Nanobody variants against an ABATE domain-containing protein

The target was an ABATE domain-containing protein from Actinomycetes: MDVSASVKDMPVRGEHPALDLVNTTFIRGGLRGQLIDVLRTPADLDEWIADHRGPLDLVEPYPALDGPDGPAALAAFLELREALRRLLRATVDGESPTAADVTAVNSAARACVDWIELPPSADGPPLRRSSSADPATVLRARVARTAVELLTGPDRALLRACPAPGCILFYLRSHPRRAWCSPACGTRVRVARHSRRHGVDPSHDR

Starting nanobody, numbered sequentially along its chain: QVQLQESGGGLVQPGGSLRLSCAASGTIYPIAVMGWYRQAPGKERELVASITLGGRAVYAESVEGRFTISRDNVKNTLYLQMNSLKPEDTAMYYCRDFDRDSWGQGTQVTVSS

Modelled complex:
């Protein structure tokens, strides 16, 4: 009986909203591992958004996406996620992105316009306004814009794909000694190297 | 300023087929997410199907397997192929641009014997 993983089970979180969206899919178990996707329902997407209130500049709660339009919102976020995954891969490989992936990100980013206004009291937080009344469109656009800023700014140089065999995660190498997306991938590689030196196969049948 | 024009509705017998179209105008940019909604008399408007720019589609459970949403990104046109129509599919069908939350005027689909 397989229990589905949740957003809280992601091996890598808190890197950057664009990376954190892409990293909602990951491999559990290395080269022969199972692909896990923690964004399977609108409720999963709500959990992910709640986890990213700060980076997405969410001052007020947004309505839950588990209503009748939730599946459409999820599909749109998944479309953005996959375009970003290919863009991040192309970037780390030193390759040009496809026009389709650039268009997907830019279409999400320009779907609405945000601005801020002074509240009546003038000493509260800014009132955030958007040209769109659809919170899913607003939130998706904000994620897309963080990706544009990452890929066109200085932090692009920190972007890495995890080098551990079978890993598909991305991270920002903000610390010079960071070699893997997570300690778990580092441990897995060290165990594999130790087993080869001592004649023990680190990949095991169960 | 995106304007949406639906067409293709009409009267059809149960088991029949119709193809709805929605032409979007007023933008040179691709619309990221589009969809079809329907509203039967006395009921709330409900999502029938949506599709992303890259072709990722979502369907209401009641229409899955019978309806197919598609789009032509060059013409900025959305389609709904409706097969095996049932009387409960009778409704006004609306095209939606999710990006701007814009709606068309609707096209009537009536399925009756």
């Amino acid at each position: 009986m397989d229990v589905s993983a949740s957003v809280k089970d992601m091996p890598v979180r808190g890197e950057h909203p664009a990376l954190d969206l892409v990293n909602t899919t990951f491999i559990r178990g290395g080269l022969r591992g199972q692909l896990i996707d923690v964004l399977r329902t609108p409720a999963d997407l709500d959990e992910w958004i709640a986890d990213h209130r700060g980076p997405l500049d969410l001052v007020e709660p947004y309505p839950a996406l588990d209503g009748p339009d939730g599946p459409a919102a999820l599909a749109a976020f998944l479309e953005l996620r996959e375009a970003l995954r290919r863009l991040l891969r192309a970037t780390v490989d030193g390759e040009s992105p496809t026009a389709a992936d650039v268009t997907a990100v830019n279409s999400a980013a320009r779907a609405c316009v945000d601005w801020i206004e002074l509240p009546p009291s003038a000493d509260g937080p800014p009132l955030r306004r958007s040209s769109s009344a659809d919170p899913a469109t607003v939130l998706r656009a904000r994620v897309a814009r963080t990706a544009v800023e990452l890929l066109t700014g200085p932090d692009r140089a920190l972007l890495r794909a995890c080098p551990a065999p079978g890993c598909i995660l991305f991270y920002l190498r903000s610390h010079p000694r960071r070699a893997w997306c997570s300690p778990a991938c580092g441990t897995r590689v060290r165990v594999a190297r130790h087993s080869r030196r001592h004649g023990v196969d680190p990949s095991h049948d169960r | 300023q995106v304007q949406l024009q639906e067409s293709g509705g009409g009267l059809v017998q149960p088991g029949g087929s119709l193809r709805l179209s929605c032409a979007a105008s007023g933008t040179i940019y691709p619309i990221a997410v589009m969809g079809w909604y329907r509203q039967a008399p006395g009921k709330e408007r409900e999502l029938v199907a949506s599709i992303t720019l890259g072709g990722r589609a979502v369907y209401a459970e009641s229409v899955e397997g019978r309806f197919t949403i598609s789009r032509d990104n060059v013409k900025n046109t959305l389609y709904l192929q409706m097969n095996s129509l049932k009387p409960e599919d009778t409704a006004m069908y609306y095209c939606r641009d999710f990006d701007r939350d814009s709606w068309g005027q609707g096209t009537q689909v009536t399925v009756s014997s």

All structures and binding effects described here came from prediction, not from laboratory measurement.

The first candidate was V58H, and my guess from the prediction was that it weakened binding sharply. In the parent, V58 of CDR2 rested against the target's P71, a nonpolar pairing. With histidine there, the nanobody could not be placed reliably. A larger, more polar ring may have been a poor partner for the proline.

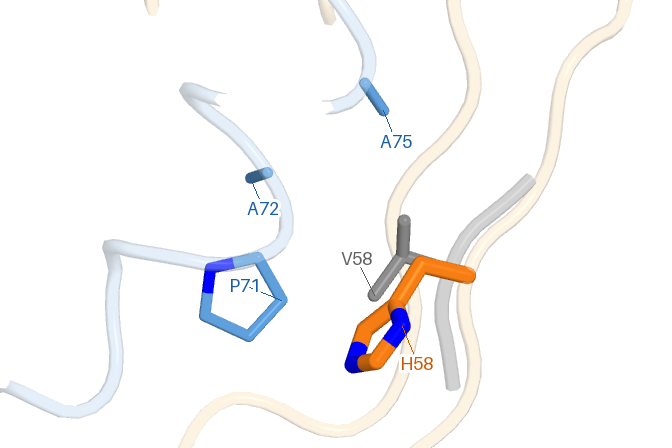
V58H near target P71, A72 and A75, with the old side chain in gray, the new one in orange and target residues in blue. The close-ups each come from a single predicted structure, whose polar contacts are dashed; some don't hold up in repeat predictions, and the text doesn't count them.

With R56K+F98S in place, predicted binding fell steeply. R56 of CDR2 had lain along target A75 and L78, while F98 of CDR3 had touched target A72 and hydrogen-bonded through its backbone to target T137. No dependable complex emerged. Lysine kept the charge but lacked arginine's flat end, and serine gave up the aromatic ring, so either replacement could have cost packing surface.

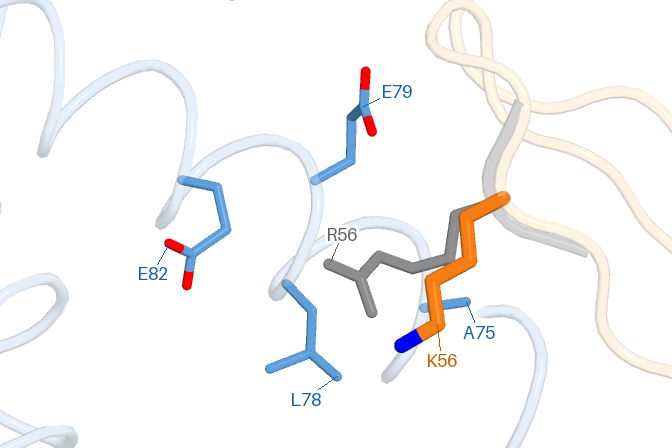
R56K, laid onto the parent's pose, beside target A75, L78, E79 and E82.

It seemed that A32V, placed in the parent, was highly favorable to predicted binding. This CDR1 position leaned on target S107 both before and after, and valine's extra methyl groups may have filled the space more snugly. Elsewhere, R96 of CDR3 gained a salt bridge to target D134, and framework Y37 lost its packing against target D69. This candidate became the parent.

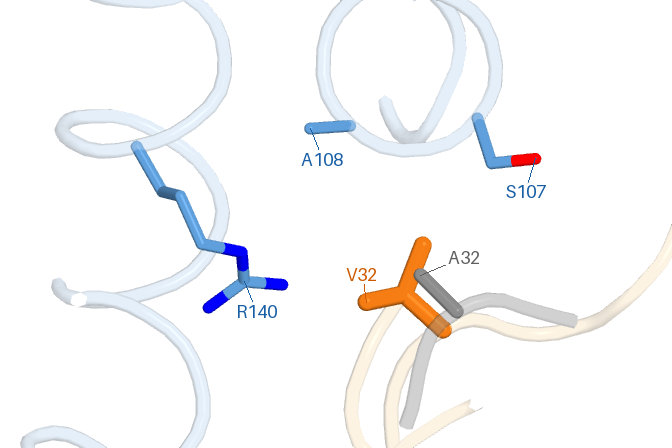
A32V with target S107, A108 and R140.

My reading of the prediction for P30K+L53K was that it weakened binding greatly. P30 of CDR1 had only grazed target S107 and R110, and L53 of CDR2 had made a backbone hydrogen bond to target E79. The candidate had no trustworthy placement. Losing proline may have loosened CDR1, or lysine may have suited position 53 poorly despite the nearby acid; the two could not be separated.

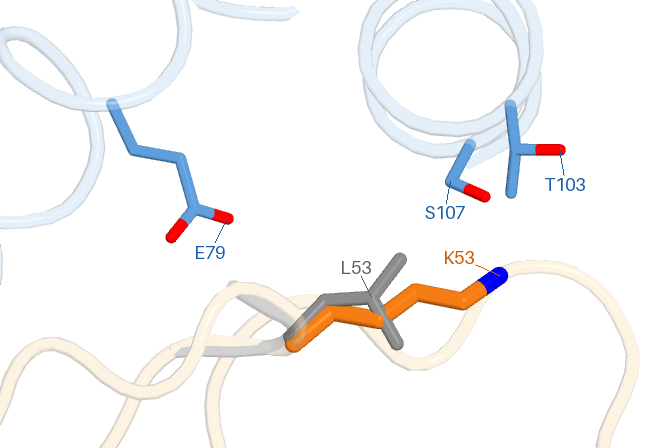
L53K, laid onto the parent's pose, near target E79, T103 and S107.

With L53D alone, computed binding dropped a long way. The backbone hydrogen bond to target E79 gave way to a close approach between negative charges, and the nanobody's T52 lost its contact with target A75. Repulsion between aspartate and glutamate probably disturbed the way CDR2 sat on this helix.

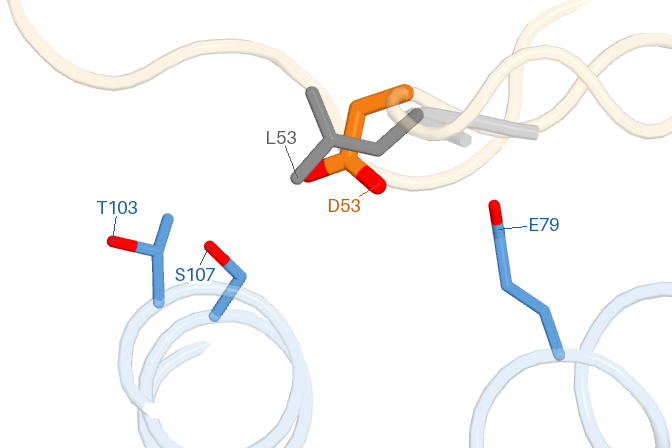
L53D with target E79, T103 and S107.

G54V+R100F appeared strongly unfavorable to predicted binding. G54 of CDR2 had offered a backbone hydrogen bond to target E79, while R100 of CDR3 had merely brushed target S132 in a loop. The resulting complex was too uncertain to interpret. Valine branches next to the backbone and might have strained a turn that glycine allowed, but the phenylalanine could also have been responsible.

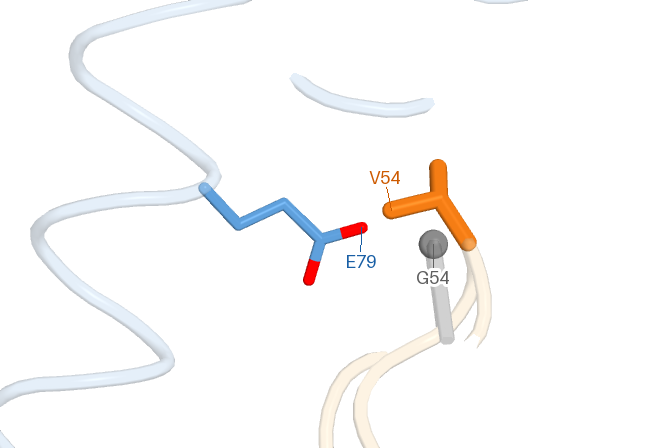
G54V beside target E79.

For G54L+R100S, my expectation from the model was that binding strengthened. L54 kept the backbone hydrogen bond to target E79 and added side-chain packing against E79 and A104, and the nanobody's L53 now reached target T103. S100 had no consistent contact with the target. Leucine, which branches farther out than valine, plausibly covered nonpolar surface without straining the loop. Removing an arginine facing an arginine-rich target might also have helped, so neither replacement earned sole credit. Both were carried forward with A32V as the new parent.

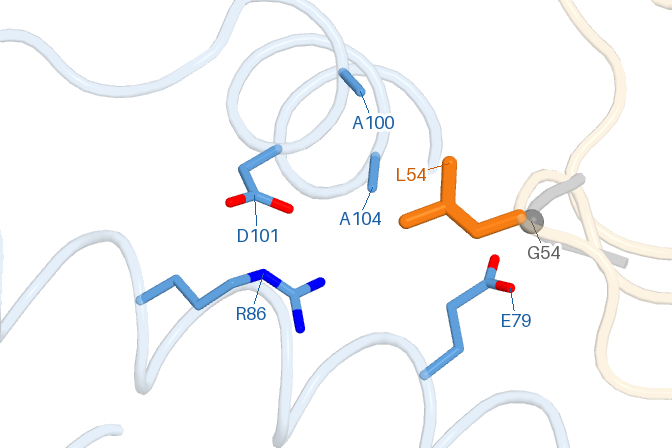
G54L among target E79, R86, A100, D101 and A104.

With L54R in place, modelled binding fell heavily. Arginine retained the backbone hydrogen bond and packing at target E79 and formed a salt bridge with target D101, but it also came close to the positive target R86. Position 54 lost its contact with target A104 and the nanobody's L53 left target T103, although F98 gained contact with target D69. The salt bridge apparently could not pay for the repulsion and lost packing.

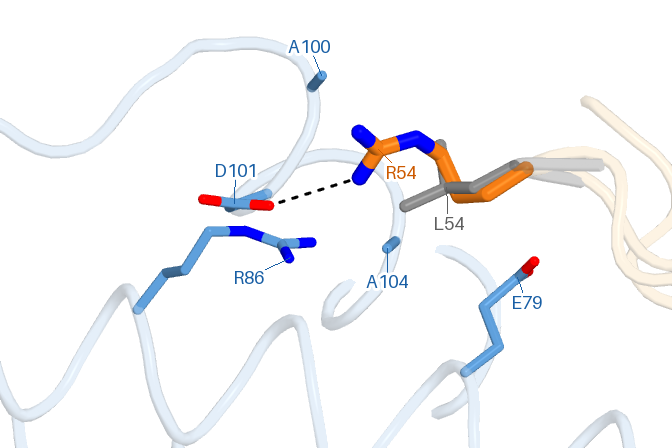
L54R among target E79, R86, A100, D101 and A104.

It seemed that V33Q+D99P was very unfavorable to predicted binding. In the parent, V33 of CDR1 lightly touched target A76 and R140, and D99 of CDR3 sat against target A111 while forming a salt bridge with R140. The model found no convincing arrangement for the candidate. Proline removed the charge needed for that bridge and restricted the backbone, though the longer, polar glutamine may have contributed too.

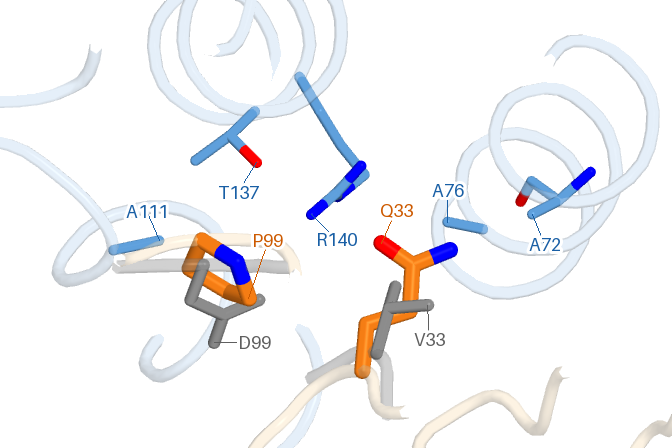
V33Q+D99P, laid onto the parent's pose, with target A72, A76, A111, T137 and R140.

My guess from the calculation was that T52N weakened binding severely. T52 of CDR2 had nestled against target A75, A76 and E79 and hydrogen-bonded to E79. Asparagine left the nanobody without a reliable position. Although it can also donate hydrogen bonds, it probably could not reproduce threonine's compact pairing of a hydroxyl for the acid and a methyl for the alanines.

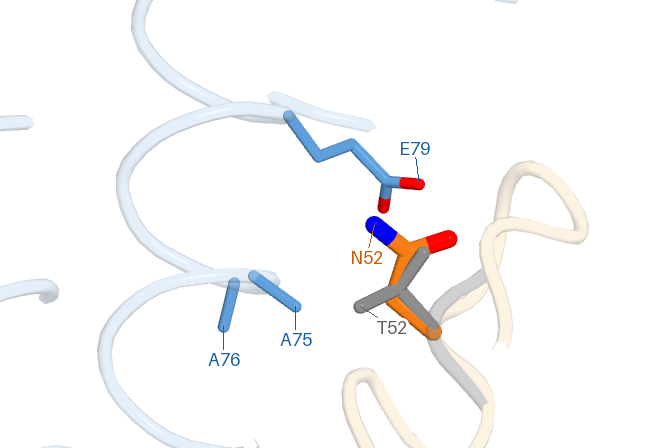
T52N, laid onto the parent's pose, beside target A75, A76 and E79.

With T52Y+R56Y in place, predicted binding declined steeply. These replacements removed both the threonine bonded to target E79 and the arginine stretched across target A75, L78 and E79. No credible complex was obtained. Rigid rings may have been hard to fit against the helix, especially at position 52, and the loss of positive charge near E79 may have added to the cost.

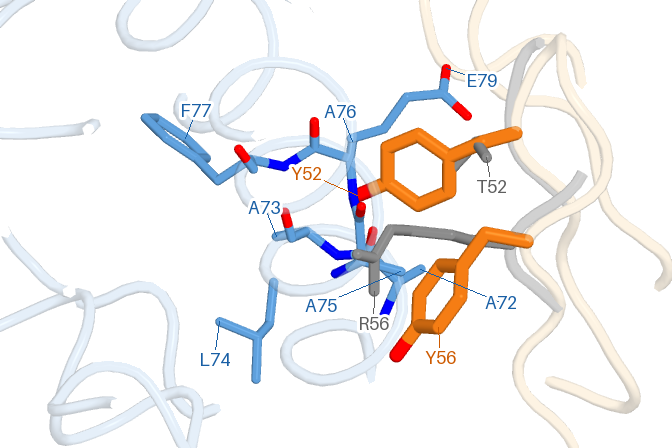
T52Y+R56Y, laid onto the parent's pose, along target residues including A72, A75, A76 and E79.

T52R likewise seemed deeply unfavorable to computed binding. Arginine might in principle have paired with target E79, but threonine's close contacts with A75, A76 and E79 gave way to an uncertain placement. Together with the asparagine and tyrosine candidates, this suggested that size and shape mattered more here than the ability to bond with an acid.

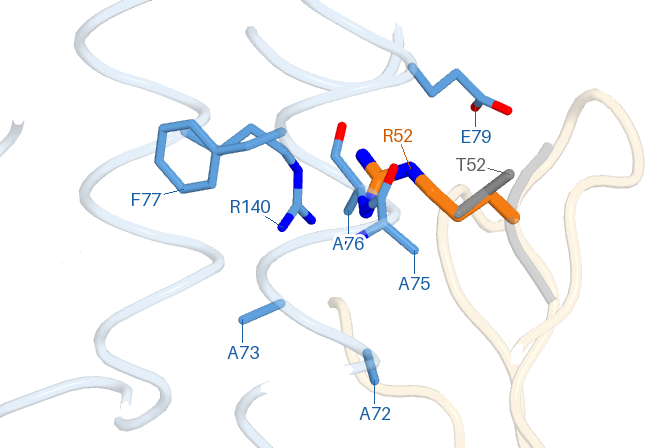
T52R, laid onto the parent's pose, near target A75, A76, E79 and R140.

My reading of the model was that V32I weakened binding considerably. Isoleucine kept valine's contact with target S107 and extended to target A108, while the nanobody's F98 picked up target D69. These contacts did not explain the loss. One possibility was that valine already filled the available room and an extra carbon shifted the fit.

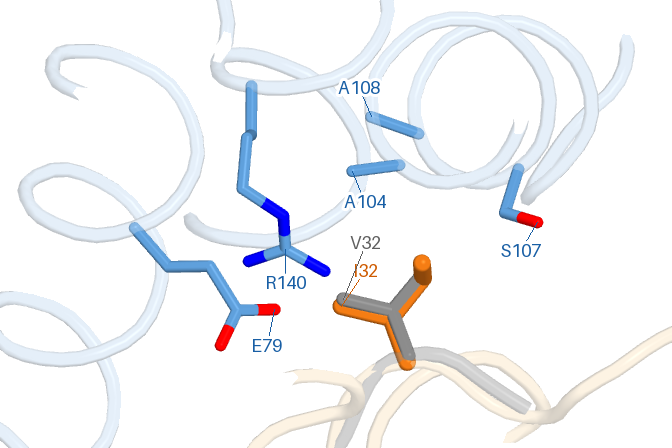
V32I with target E79, A104, S107, A108 and R140.

With L53S+L54R in place, expected binding fell far below the parent's. The leucines had covered target T103, A104 and E79, and their backbones had hydrogen-bonded to E79. The candidate could not be positioned with any certainty. L54R had already been costly alone, so the share due to serine was unknown, though it further reduced the nonpolar surface of CDR2.

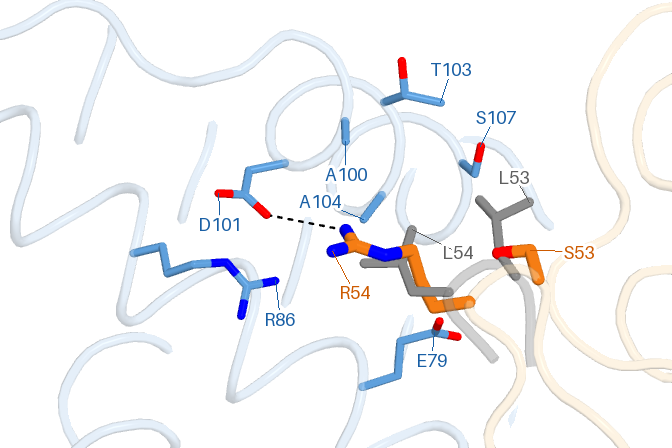
L53S+L54R with target E79, R86, D101, T103, A104 and S107.

L54N+V58W appeared highly unfavorable to predicted binding. It exchanged the leucine lying on target E79 and A104 for a polar amide, and the valine on target P71 for a bulky ring. No dependable arrangement resulted. Either could have been at fault, since L54R and V58H had each been damaging alone.

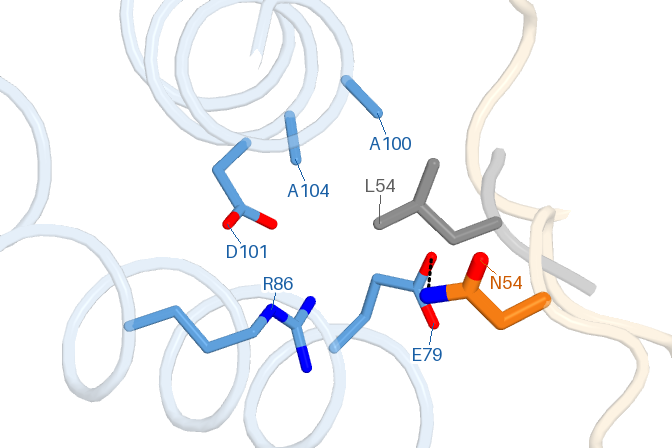
L54N among target E79, R86, A100, D101 and A104.

The best design was A32V+G54L+R100S, with a confidently modelled interface and much better predicted binding than the starting nanobody: QVQLQESGGGLVQPGGSLRLSCAASGTIYPIVVMGWYRQAPGKERELVASITLLGRAVYAESVEGRFTISRDNVKNTLYLQMNSLKPEDTAMYYCRDFDSDSWGQGTQVTVSS

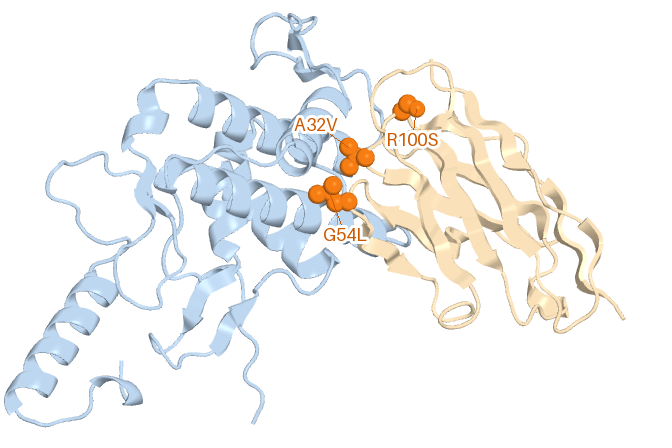
The final complex, with the target in pale blue, the nanobody in pale orange and side chains differing from the start as orange spheres.

The predictions favored a close fit of CDR2 around target E79. That meant a small threonine at 52, bonding to E79 and touching A75 and A76, and leucines at 53 and 54, whose backbones bonded to E79 while their side chains covered T103 and A104. The nanobody's R56 lay across target A75, L78 and E79, and compact valines suited position 58 against P71 and position 32 against S107.

Aromatic and charged nanobody residues completed the modelled interface: Y29 on target R110, Y37 hydrogen-bonded and R96 salt-bridged to target D69, F98 at target A72 and T137, and D99 paired with target R140. None of these was replaced alone, so their individual importance remained uncertain. The predictions argued against larger side chains at 52 and 58, anything bigger than valine at 32, an acid at 53 beside target E79, and arginine at 54 near target R86.